Interviewer: The target is a FAS1 domain-containing protein from bacteria, and the binder is an antibody Fv. What chemical problem does the site pose?

Designer: It is two surfaces in one. One side is acidic, with small residues and a threonine beside it. The other has prolines, greasy side chains and lysines. A binder has to answer negative charge with positive on one side, and on the other cover a greasy surface while respecting the lysines. Both the structures and the binding effects here are computed, not measured, and they could be wrong.

Interviewer: Here are the sequences we start from, with residues numbered sequentially along each chain.

Target: MMAAGPDHGGTCPLSGACTAENLVAEVTAPTQSVVEIAVSNPDFSTLVAALKAADLVDALSGTGPFTVFAPTNEAFAKLPKGTLETLLKPENKAQLQQVLKFHVIPAKVLAADVVKLNGKESPKTLEGSTFKINVAGGKVSISAKTTANVVKTDIEGTNGVIHVLDTVILPGASSEGAGH

Starting binder, heavy then light: VH: DVQLQESGPSLVKPSQTLSLTCSVTGDSVTSGQWSWIRKFPGNRLEYMGYVGFNGDTYYNPSLKSRISITRDTSKNQYYLDLNSVTTEDTATYYCANRLFDYWGQGTLVTVSA VL: DIVLTQSPATLSVTPGNSVSLSCRASQSIRRLLHWYQQKSHESPRLLIKYASKLDSGIPSRFSGSGSGTDFTLSINSVETEDFGMYFCQQDKNENRTFGGGTKLEIK

Backbone model:
């Protein structure tokens, strides 16, 4: 008795085209939260370690929706020497939390939404402040004290979306924009 | 210093639409996520759903065919519409923010002929 | 589809004694559980978030513990203002279900 397989009894649209893709391709939904996606991708191992040290894993594992602007390991490596190590010290947990919360918007903000916000400030981050959004030549950058390029967008999880950054963004205004 | 306040009718007839308003101060309805929760006689709480940043919504599946949550960003208000009510919809209705750390005072709505 | 079962339904206690309230989830919710107090004629008040973190301004006699499916709210040396309803609420998914509640009343 041959196992009927996962597509037994399904209707085939064409001869010989009884593949799982013909029957289920359009119903694939995310199966992982944004944190689980980050954990499963080695390019985010520094981000995951930082989230654990900041005690933010539980908050970002919840209902959402969240938009996570996720720096890669290479993005973290661009920080001045010793900066990440200092932020990871237990006595600096609040400062680490501030930086990490600045990378998270408590809403679902897709790449299409980001483009509509060109030249405007983001929605408020979990940190409570905003960053500026710039779109030029089809490329998205975000800025506050530092500027980062968005290098990949719309990685969807069960509780939100991830956009990948090439630089860590830091809260604060540039000195040139400060009126005081 | 977020404050939320429910308003609307206290009595609705069966088969009508229950419509409530939540007025928000100290934050913007275009920021974050804004919820409705109800408490039945007998102290059972039920999450009803939310409206969020760009007008996206979530509705409790048990209410999905009857519920609508909308907002008016110019008034900084959001709304609950519950269609085709029955006496089983008699409850105290609360508005709340995303983390449920700010709640309105609640408004009792009785559904009876 | 995540069901939270609170027990007992009613708990009678003499002020000064300590109590524990139980919340059990039908599936693992990790630490994504919050506790609320609701006194008569008041709105719910957040006590504990993420199983064990006291919300700002909550007295230290309240504590929370647990992860996965079994969670406990403890009140050390119950005071007269603590009587009322206690609810747990899961934050694993958007459905955000509440438990059925425990009534804490004077013995």
């Amino acid at each position: 008795m041959m196992a009927a397989g996962p597509d037994h009894g399904g209707t085939c649209p064409l001869s010989g085209a009884c593949t799982a893709e013909n029957l289920v391709a359009e119903v694939t939904a995310p199966t992982q939260s944004v944190v689980e996606i980050a954990v499963s991708n080695p390019d985010f191992s520094t981000l995951v370690a930082a989230l654990k040290a900041a005690d933010l894993v539980d908050a970002l594992s919840g209902t959402g929706p969240f938009t996570v602007f996720a720096p890669t390991n290479e993005a973290f490596a661009k920080l001045p020497k010793g900066t990440l190590e200092t932020l990871l010290k237990p006595e600096n947990k609040a400062q680490l939390q501030q930086v990490l919360k600045f990378h998270v918007i408590p809403a679902k903000v897709l790449a299409a939404d980001v483009v509509k916000l060109n030249g405007k400030e983001s929605p408020k981050t979990l940190e409570g402040s905003t960053f500026k959004i710039n779109v030029a030549g089809g490329k998205v950058s975000i800025s506050a004290k530092t500027t980062a390029n968005v290098v990949k967008t719309d990685i969807e999880g069960t509780n939100g979306v991830i956009h990948v950054l090439d630089t860590v963004i830091l809260p604060g205004a540039s000195s040139e924009g400060a009126g005081h | 210093d977020v404050q939320l306040q429910e308003s609307g009718p206290s009595l609705v007839k069966p088969s009508q639409t229950l419509s409530l308003t939540c007025s928000v101060t100290g934050d913007s309805v275009t920021s974050g996520q804004w919820s409705w929760i109800r408490k039945f006689p007998g102290n059972r709480l039920e999450y009803m759903g939310y409206v969020g940043f760009n007008g996206d919504t979530y509705y409790n599946p048990s209410l999905k065919s009857r519920i609508s949550i909308t907002r008016d960003t110019s008034k900084n208000q959001y709304y609950l519409d519950l269609n085709s009510v029955t006496t089983e919809d008699t409850a105290t209705y609360y508005c709340a923010n995303r983390l449920f750390d700010y709640w309105g005072q609640g408004t009792l709505v009785t559904v009876s002929a | 589809d995540i069901v939270l079962t609170q027990s007992p339904a009613t708990l009678s206690v003499t002020p000064g004694n300590s109590v524990s309230l139980s919340c059990r989830a039908s599936q693992s919710i990790r630490r994504l559980l919050h506790w609320y107090q609701q006194k008569s004629h008041e709105s719910p008040r957040l006590l504990i978030k993420y199983a064990s973190k006291l919300d700002s301004g909550i007295p230290s006699r309240f504590s929370g513990s647990g992860s996965g499916t079994d969670f406990t709210l403890s009140i050390n040396s119950v005071e007269t203002e603590d009587f009322g309803m206690y609810f747990c609420q899961q934050d694993k998914n958007e459905n955000r279900t509440f438990g059925g509640g425990t009534k804490l009343e004077i013995k």

The first step is light L32->F. What does the old residue touch?

Designer: L32 sits in CDR-L1, against target D58, S61 and G62. With phenylalanine there, the modelled interaction gets much weaker, so the starting design remains the template. The prediction no longer settles on a dependable placement for the complex, so there are no new contacts to read. My inference is that this small site has little room for a ring.

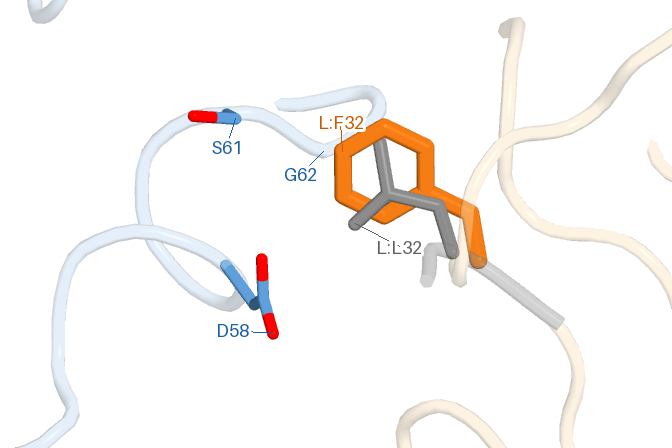
Light L32->F beside target D58, S61 and G62, with the old side chain gray, the new one orange and the target's residues blue. Dashes in these pictures mark polar contacts in a single prediction; some don't hold up in repeat predictions, and the text doesn't count them.

Interviewer: Next is heavy D56->R, a reversal of charge in CDR-H2. What is D56 doing?

Designer: Very little directly: it only grazes target P65. The modelled interaction gets stronger with arginine, and R56 joins the template. Yet R56 merely grazes P65 too, so the contacts don't explain the gain. Longer-range attraction to the target's acidic residues is possible, but that is a guess.

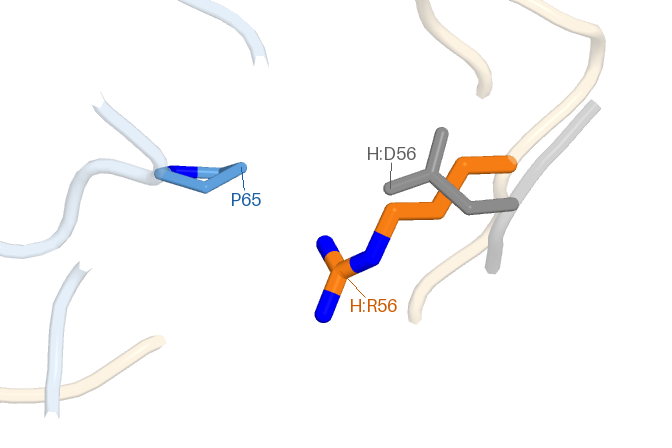
Heavy D56->R near target P65.

Interviewer: Then heavy R98->Q, in CDR-H3.

Designer: R98 lies against target P106. Replacing it makes the modelled interaction weaker, and the template keeps its arginine. Q98 has only slight contact with G64 and P106. Glutamine is shorter and uncharged, so it probably covers less of this surface.

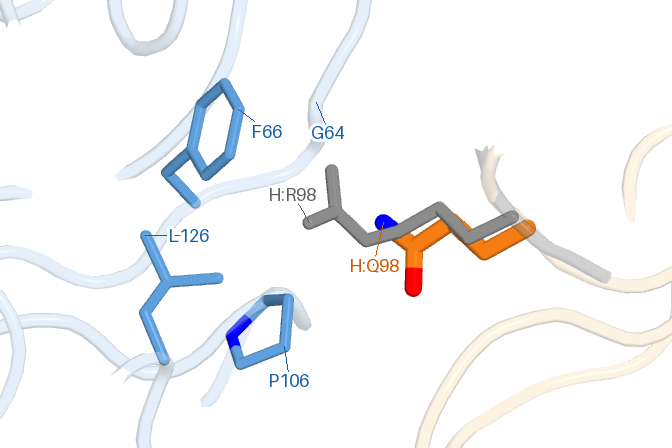
Heavy R98->Q near target G64, F66, P106 and L126.

Interviewer: The next step swaps one aromatic for a larger one, heavy F53->W. Where does F53 sit?

Designer: In CDR-H2, over target A107, V109, D113 and P123. The modelled interaction stays about level, so the template still has phenylalanine. W53 keeps all four neighbours and adds L117, while heavy N54 loses its hydrogen bond to D113. The extra greasy contact and the lost polar one may roughly cancel.

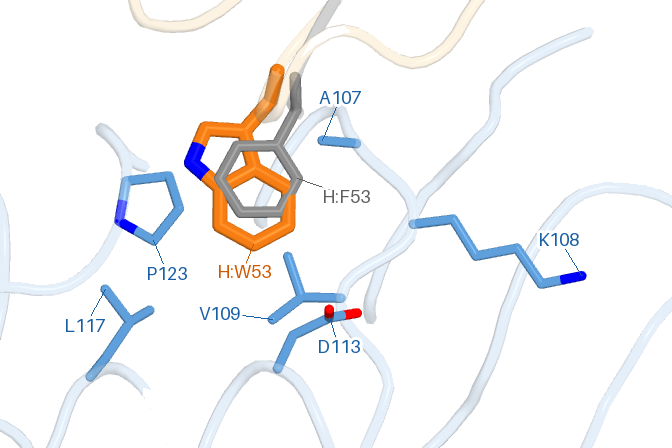
Heavy F53->W over target A107, K108, V109, D113, L117 and P123.

Interviewer: On the light chain, N93->P in CDR-L3?

Designer: N93 uses its backbone, not its side chain, to hydrogen-bond target T63. Here again there is no real change in the modelled interaction, and the template is left alone. P93 gives up that bond but rests on G62, T63 and N159. Elsewhere, heavy Y50 now meets P65, and heavy R56 forms a salt bridge with D113 and a hydrogen bond to the backbone of K108. Those gains may offset the lost bond.

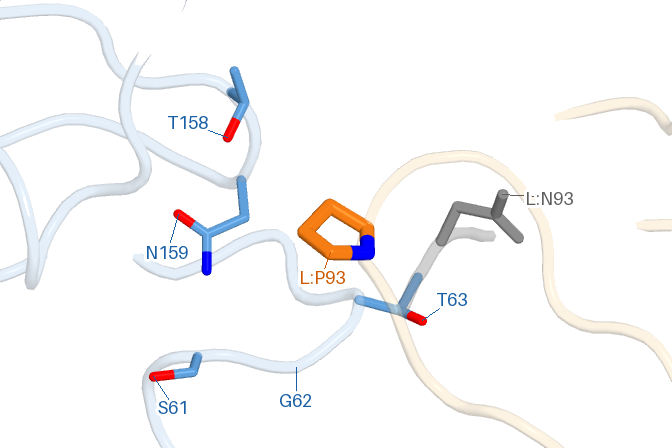
Light N93->P near target S61, G62, T63, T158 and N159.

Interviewer: Now a pair on the light chain, L32->Y/K92->L.

Designer: L32 has the same neighbours as before, D58, S61 and G62, while K92 just brushes T63. Together the replacements leave the modelled interaction much weaker, and neither is kept. The predicted complex has no reliable placement. Tyrosine brings a ring to position 32, as phenylalanine did, so it is the likelier culprit, but the pair doesn't isolate it.

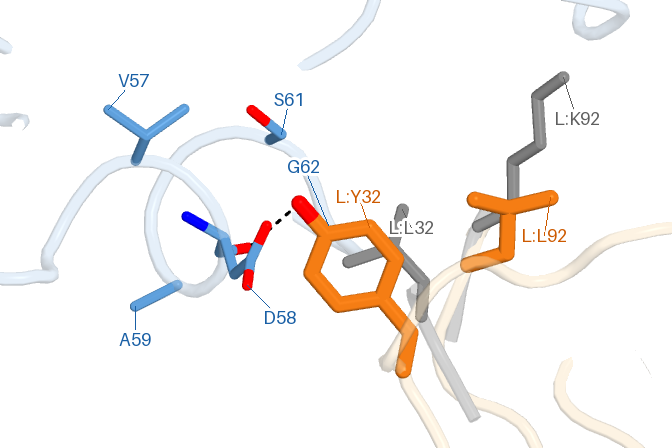
Light L32->Y/K92->L near target V57, D58, A59, S61 and G62.

Interviewer: What about light R31->N, one position earlier in CDR-L1?

Designer: R31 lies along target D58 and forms a salt bridge with it. Asparagine weakens the modelled interaction, so R31 stays in the template. N31 still hydrogen-bonds D58, but it has no positive charge to set against the acid, which probably accounts for the loss.

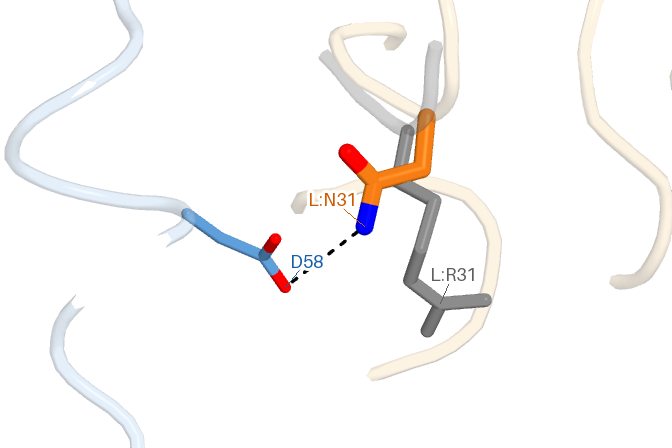
Light R31->N at target D58.

Interviewer: The next step brings heavy F53->W back, paired with a CDR-H1 replacement: G32->Y/F53->W.

Designer: G32 has no side chain to offer and only skims target P106. F53 covers A107, V109, D113 and P123. This time the modelled interaction gets stronger, and both replacements enter the template. Y32 reaches P106 and K124 and hydrogen-bonds the backbone of T125. W53 keeps the four contacts F53 had, heavy S31 now touches K124, and N54 again loses its bond to D113. Since F53->W alone changed little, the gain probably depends on Y32, whether by itself or alongside W53. G32->Y alone would be needed to tell.

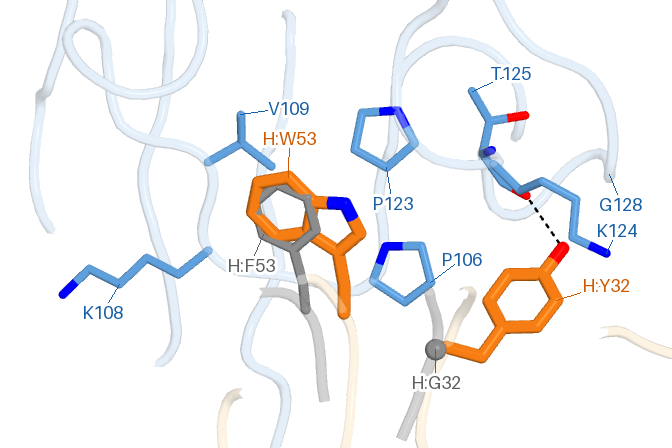
Heavy G32->Y/F53->W near target P106, K108, V109, P123, K124, T125 and G128.

Interviewer: Against that updated template, the light chain gets L32->H/R96->N.

Designer: In this template L32 touches S61 and G62, and R96 lies against T63. The modelled interaction becomes much weaker, and the template is unchanged. Once more the complex has no trustworthy placement. Histidine is another ring, and a more polar one, where leucine sat, but losing R96 could contribute as well.

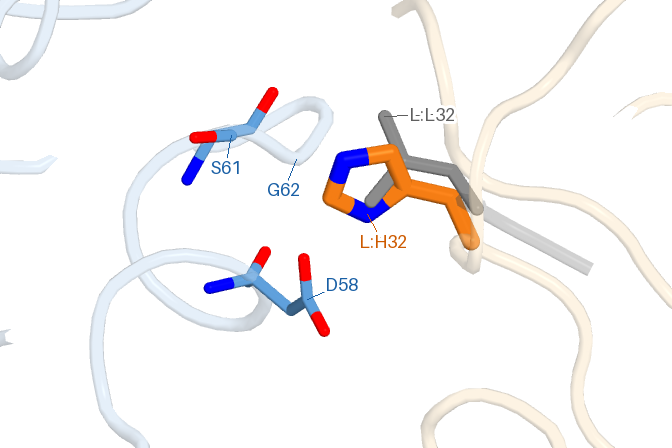
Light L32->H, from the step that also carries R96->N, near target D58, S61 and G62.

Interviewer: Back on the heavy chain, D27->Y/W53->I.

Designer: D27, in CDR-H1, forms a salt bridge with target K124. W53 spreads over A107, V109, D113 and P123. With both replaced, the modelled interaction weakens sharply, so D27 and W53 stay. No dependable arrangement emerges. The pair removes a charge partner for the lysine and a broad aromatic surface, and either loss could matter; the step can't say which.

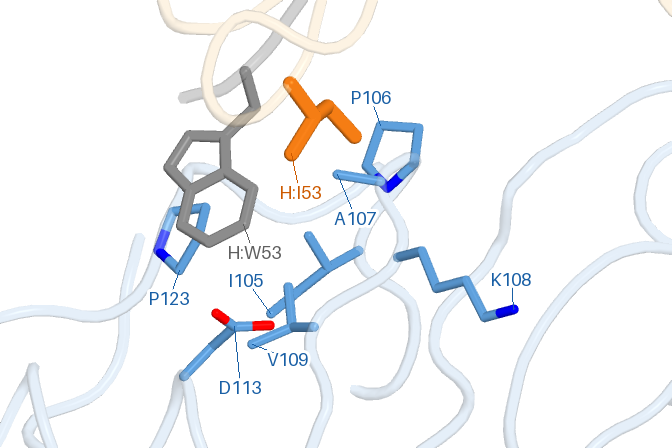
Heavy W53->I, from the step that also carries D27->Y, laid onto the template's pose near target I105, P106, A107, K108, V109, D113 and P123.

Interviewer: And heavy Y32->A/Y50->F?

Designer: Y32 touches P106 and K124 and hydrogen-bonds the backbone of T125; Y50, in CDR-H2, only grazes P65. The result is a much weaker modelled interaction, and both tyrosines remain. Here too the model can't place the partners with any assurance. Alanine removes the aromatic ring and its hydrogen bond, a plausible part of the loss. But an earlier template managed with glycine at 32, so Y50->F may matter too.

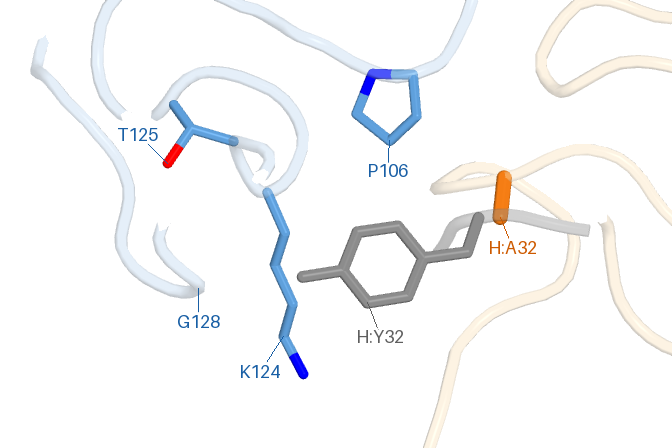
Heavy Y32->A, from the step that also carries Y50->F, near target P106, K124, T125 and G128.

Interviewer: The next step touches both chains: heavy Y32->W/light Y50->L.

Designer: Heavy Y32 has the contacts I just described. Light Y50, in CDR-L2, covers target D58 and A59. The modelled interaction gets weaker, and the template holds. L50 still covers D58 and A59. W32 touches P106, K124 and L126, and its hydrogen bond moves to the backbone of K124. Heavy W53 and R98 pick up contacts, but three others go: heavy S31 with K124, heavy Q33 with the backbone of G64, and the light R30 salt bridge with E36. Those polar losses may outweigh the gains, though neither replacement can be blamed alone.

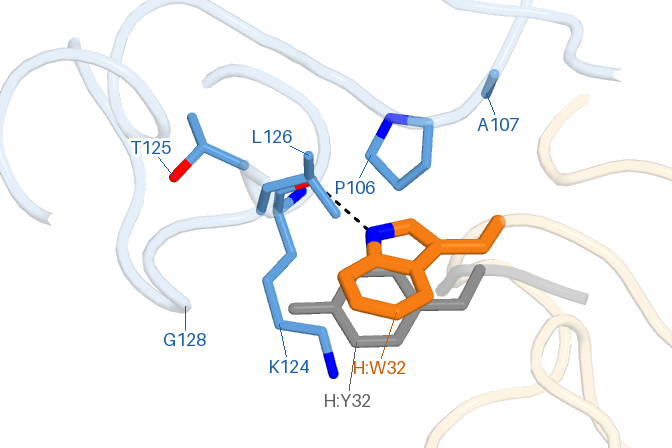
Heavy Y32->W, from the step that also carries light Y50->L, near target P106, A107, K124, T125, L126 and G128.

Interviewer: Then light D91->T, in CDR-L3.

Designer: D91 grips target T63 three ways: backbone to backbone, backbone to the threonine's side chain, and through its own side chain. Threonine makes the modelled interaction much weaker, so D91 stays. T91 keeps only the backbone-to-backbone bond. Light E94 and R96 form new hydrogen bonds, to T63 and the backbone of G64, but R30 loses E36. Threonine is polar but lacks aspartate's charge, and it seems a poor substitute here.

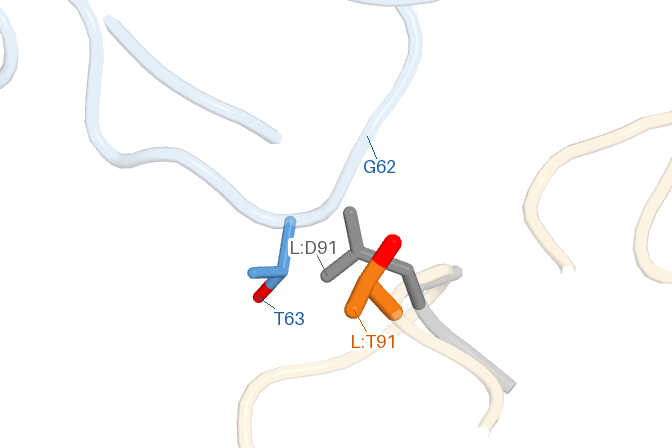
Light D91->T at target G62 and T63.

Interviewer: Another light-chain pair, Y50->K/E94->R?

Designer: Y50 covers D58 and A59, and E94 rests against T63. Together they cost the modelled interaction heavily, and the template doesn't move. K50 hardly meets A59, while R94 still rests on T63. Light R30 trades E36 for D58, and heavy S31 loses K124. Losing the aromatic cover at 50 is one likely reason, but the charge reversal at 94 can't be ruled out.

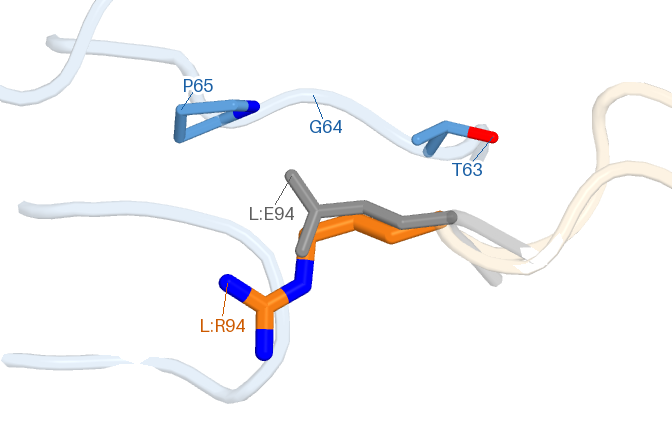
Light E94->R, from the step that also carries Y50->K, near target T63, G64 and P65.

Interviewer: And light D91->T/E94->K?

Designer: Both old residues work on T63, D91 through its three hydrogen bonds and E94 by contact. The modelled interaction falls far below the template's, which stands. No firm placement survives. D91->T was already costly alone, so it probably drives much of this; what E94->K adds is unknown.

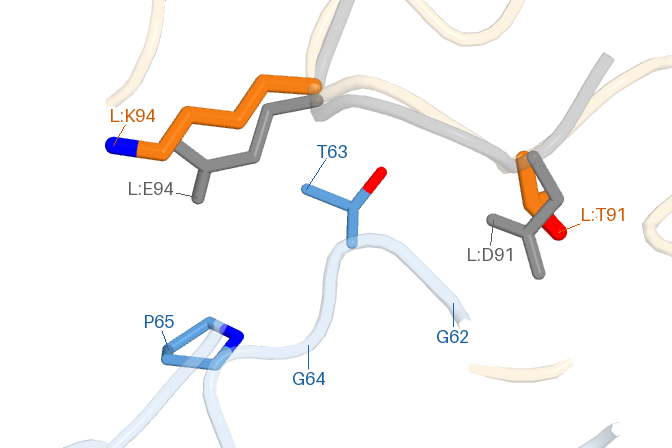
Light D91->T/E94->K near target G62, T63, G64 and P65.

Interviewer: Light L32->F returns, now on a template with three heavy-chain replacements. What does it do there?

Designer: L32 is against S61 and G62. Phenylalanine again makes the modelled interaction much weaker, and leucine stays. The placement is lost as before, which fits the idea that a ring is unwelcome here.

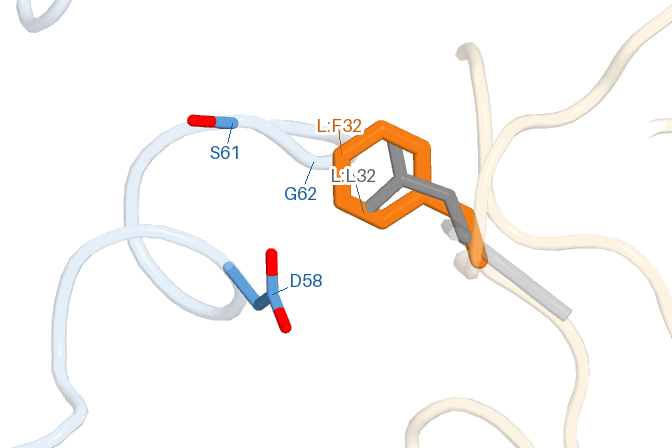
Light L32->F near target D58, S61 and G62, in the updated template.

Interviewer: So which design stands at the end?

Designer: The template with heavy G32->Y, F53->W and D56->R. Its modelled interaction is much stronger than the starting design's.

Final binder, heavy then light: VH: DVQLQESGPSLVKPSQTLSLTCSVTGDSVTSYQWSWIRKFPGNRLEYMGYVGWNGRTYYNPSLKSRISITRDTSKNQYYLDLNSVTTEDTATYYCANRLFDYWGQGTLVTVSA VL: DIVLTQSPATLSVTPGNSVSLSCRASQSIRRLLHWYQQKSHESPRLLIKYASKLDSGIPSRFSGSGSGTDFTLSINSVETEDFGMYFCQQDKNENRTFGGGTKLEIK

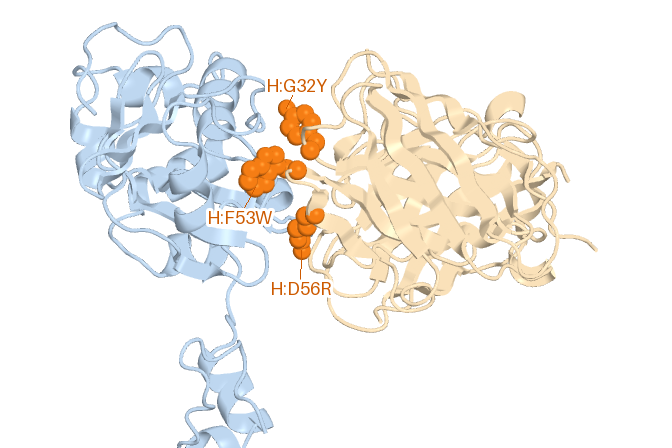
The whole final complex, with the target pale blue, the binder pale orange, and the side chains that differ from the start as orange spheres.

Interviewer: What does this target want from a binder?

Designer: On the light chain, the predictions favor leucine at 32, against S61 and G62. Phenylalanine fails there twice on its own, and tyrosine and histidine fail in pairs, so avoid rings. Keep aspartate at 91 for T63, because threonine is costly even alone. Keep a positive charge at 31 for D58; asparagine's hydrogen bond isn't enough. At 50, tyrosine covers D58 and A59. Leucine keeps those contacts and lysine mostly loses them, but both were tried only in pairs. Position 93 tolerates proline.

On the heavy chain, arginine beats glutamine at 98, beside P106, and beats aspartate at 56, for reasons the contacts don't show. Position 53 wants a broad aromatic over A107, V109 and P123: phenylalanine and tryptophan come out about level, and isoleucine fails, though only alongside D27->Y. Tyrosine at 32 looks favorable near P106 and K124, but it was never tested alone. An acid at 27 suits K124, with the same doubt about its pairing.

Light R30 and K53 face the acids E36 and D55, and heavy Q33 bonds the backbone of G64. None of the three was replaced, so their contacts are a reason for care, not proof of importance.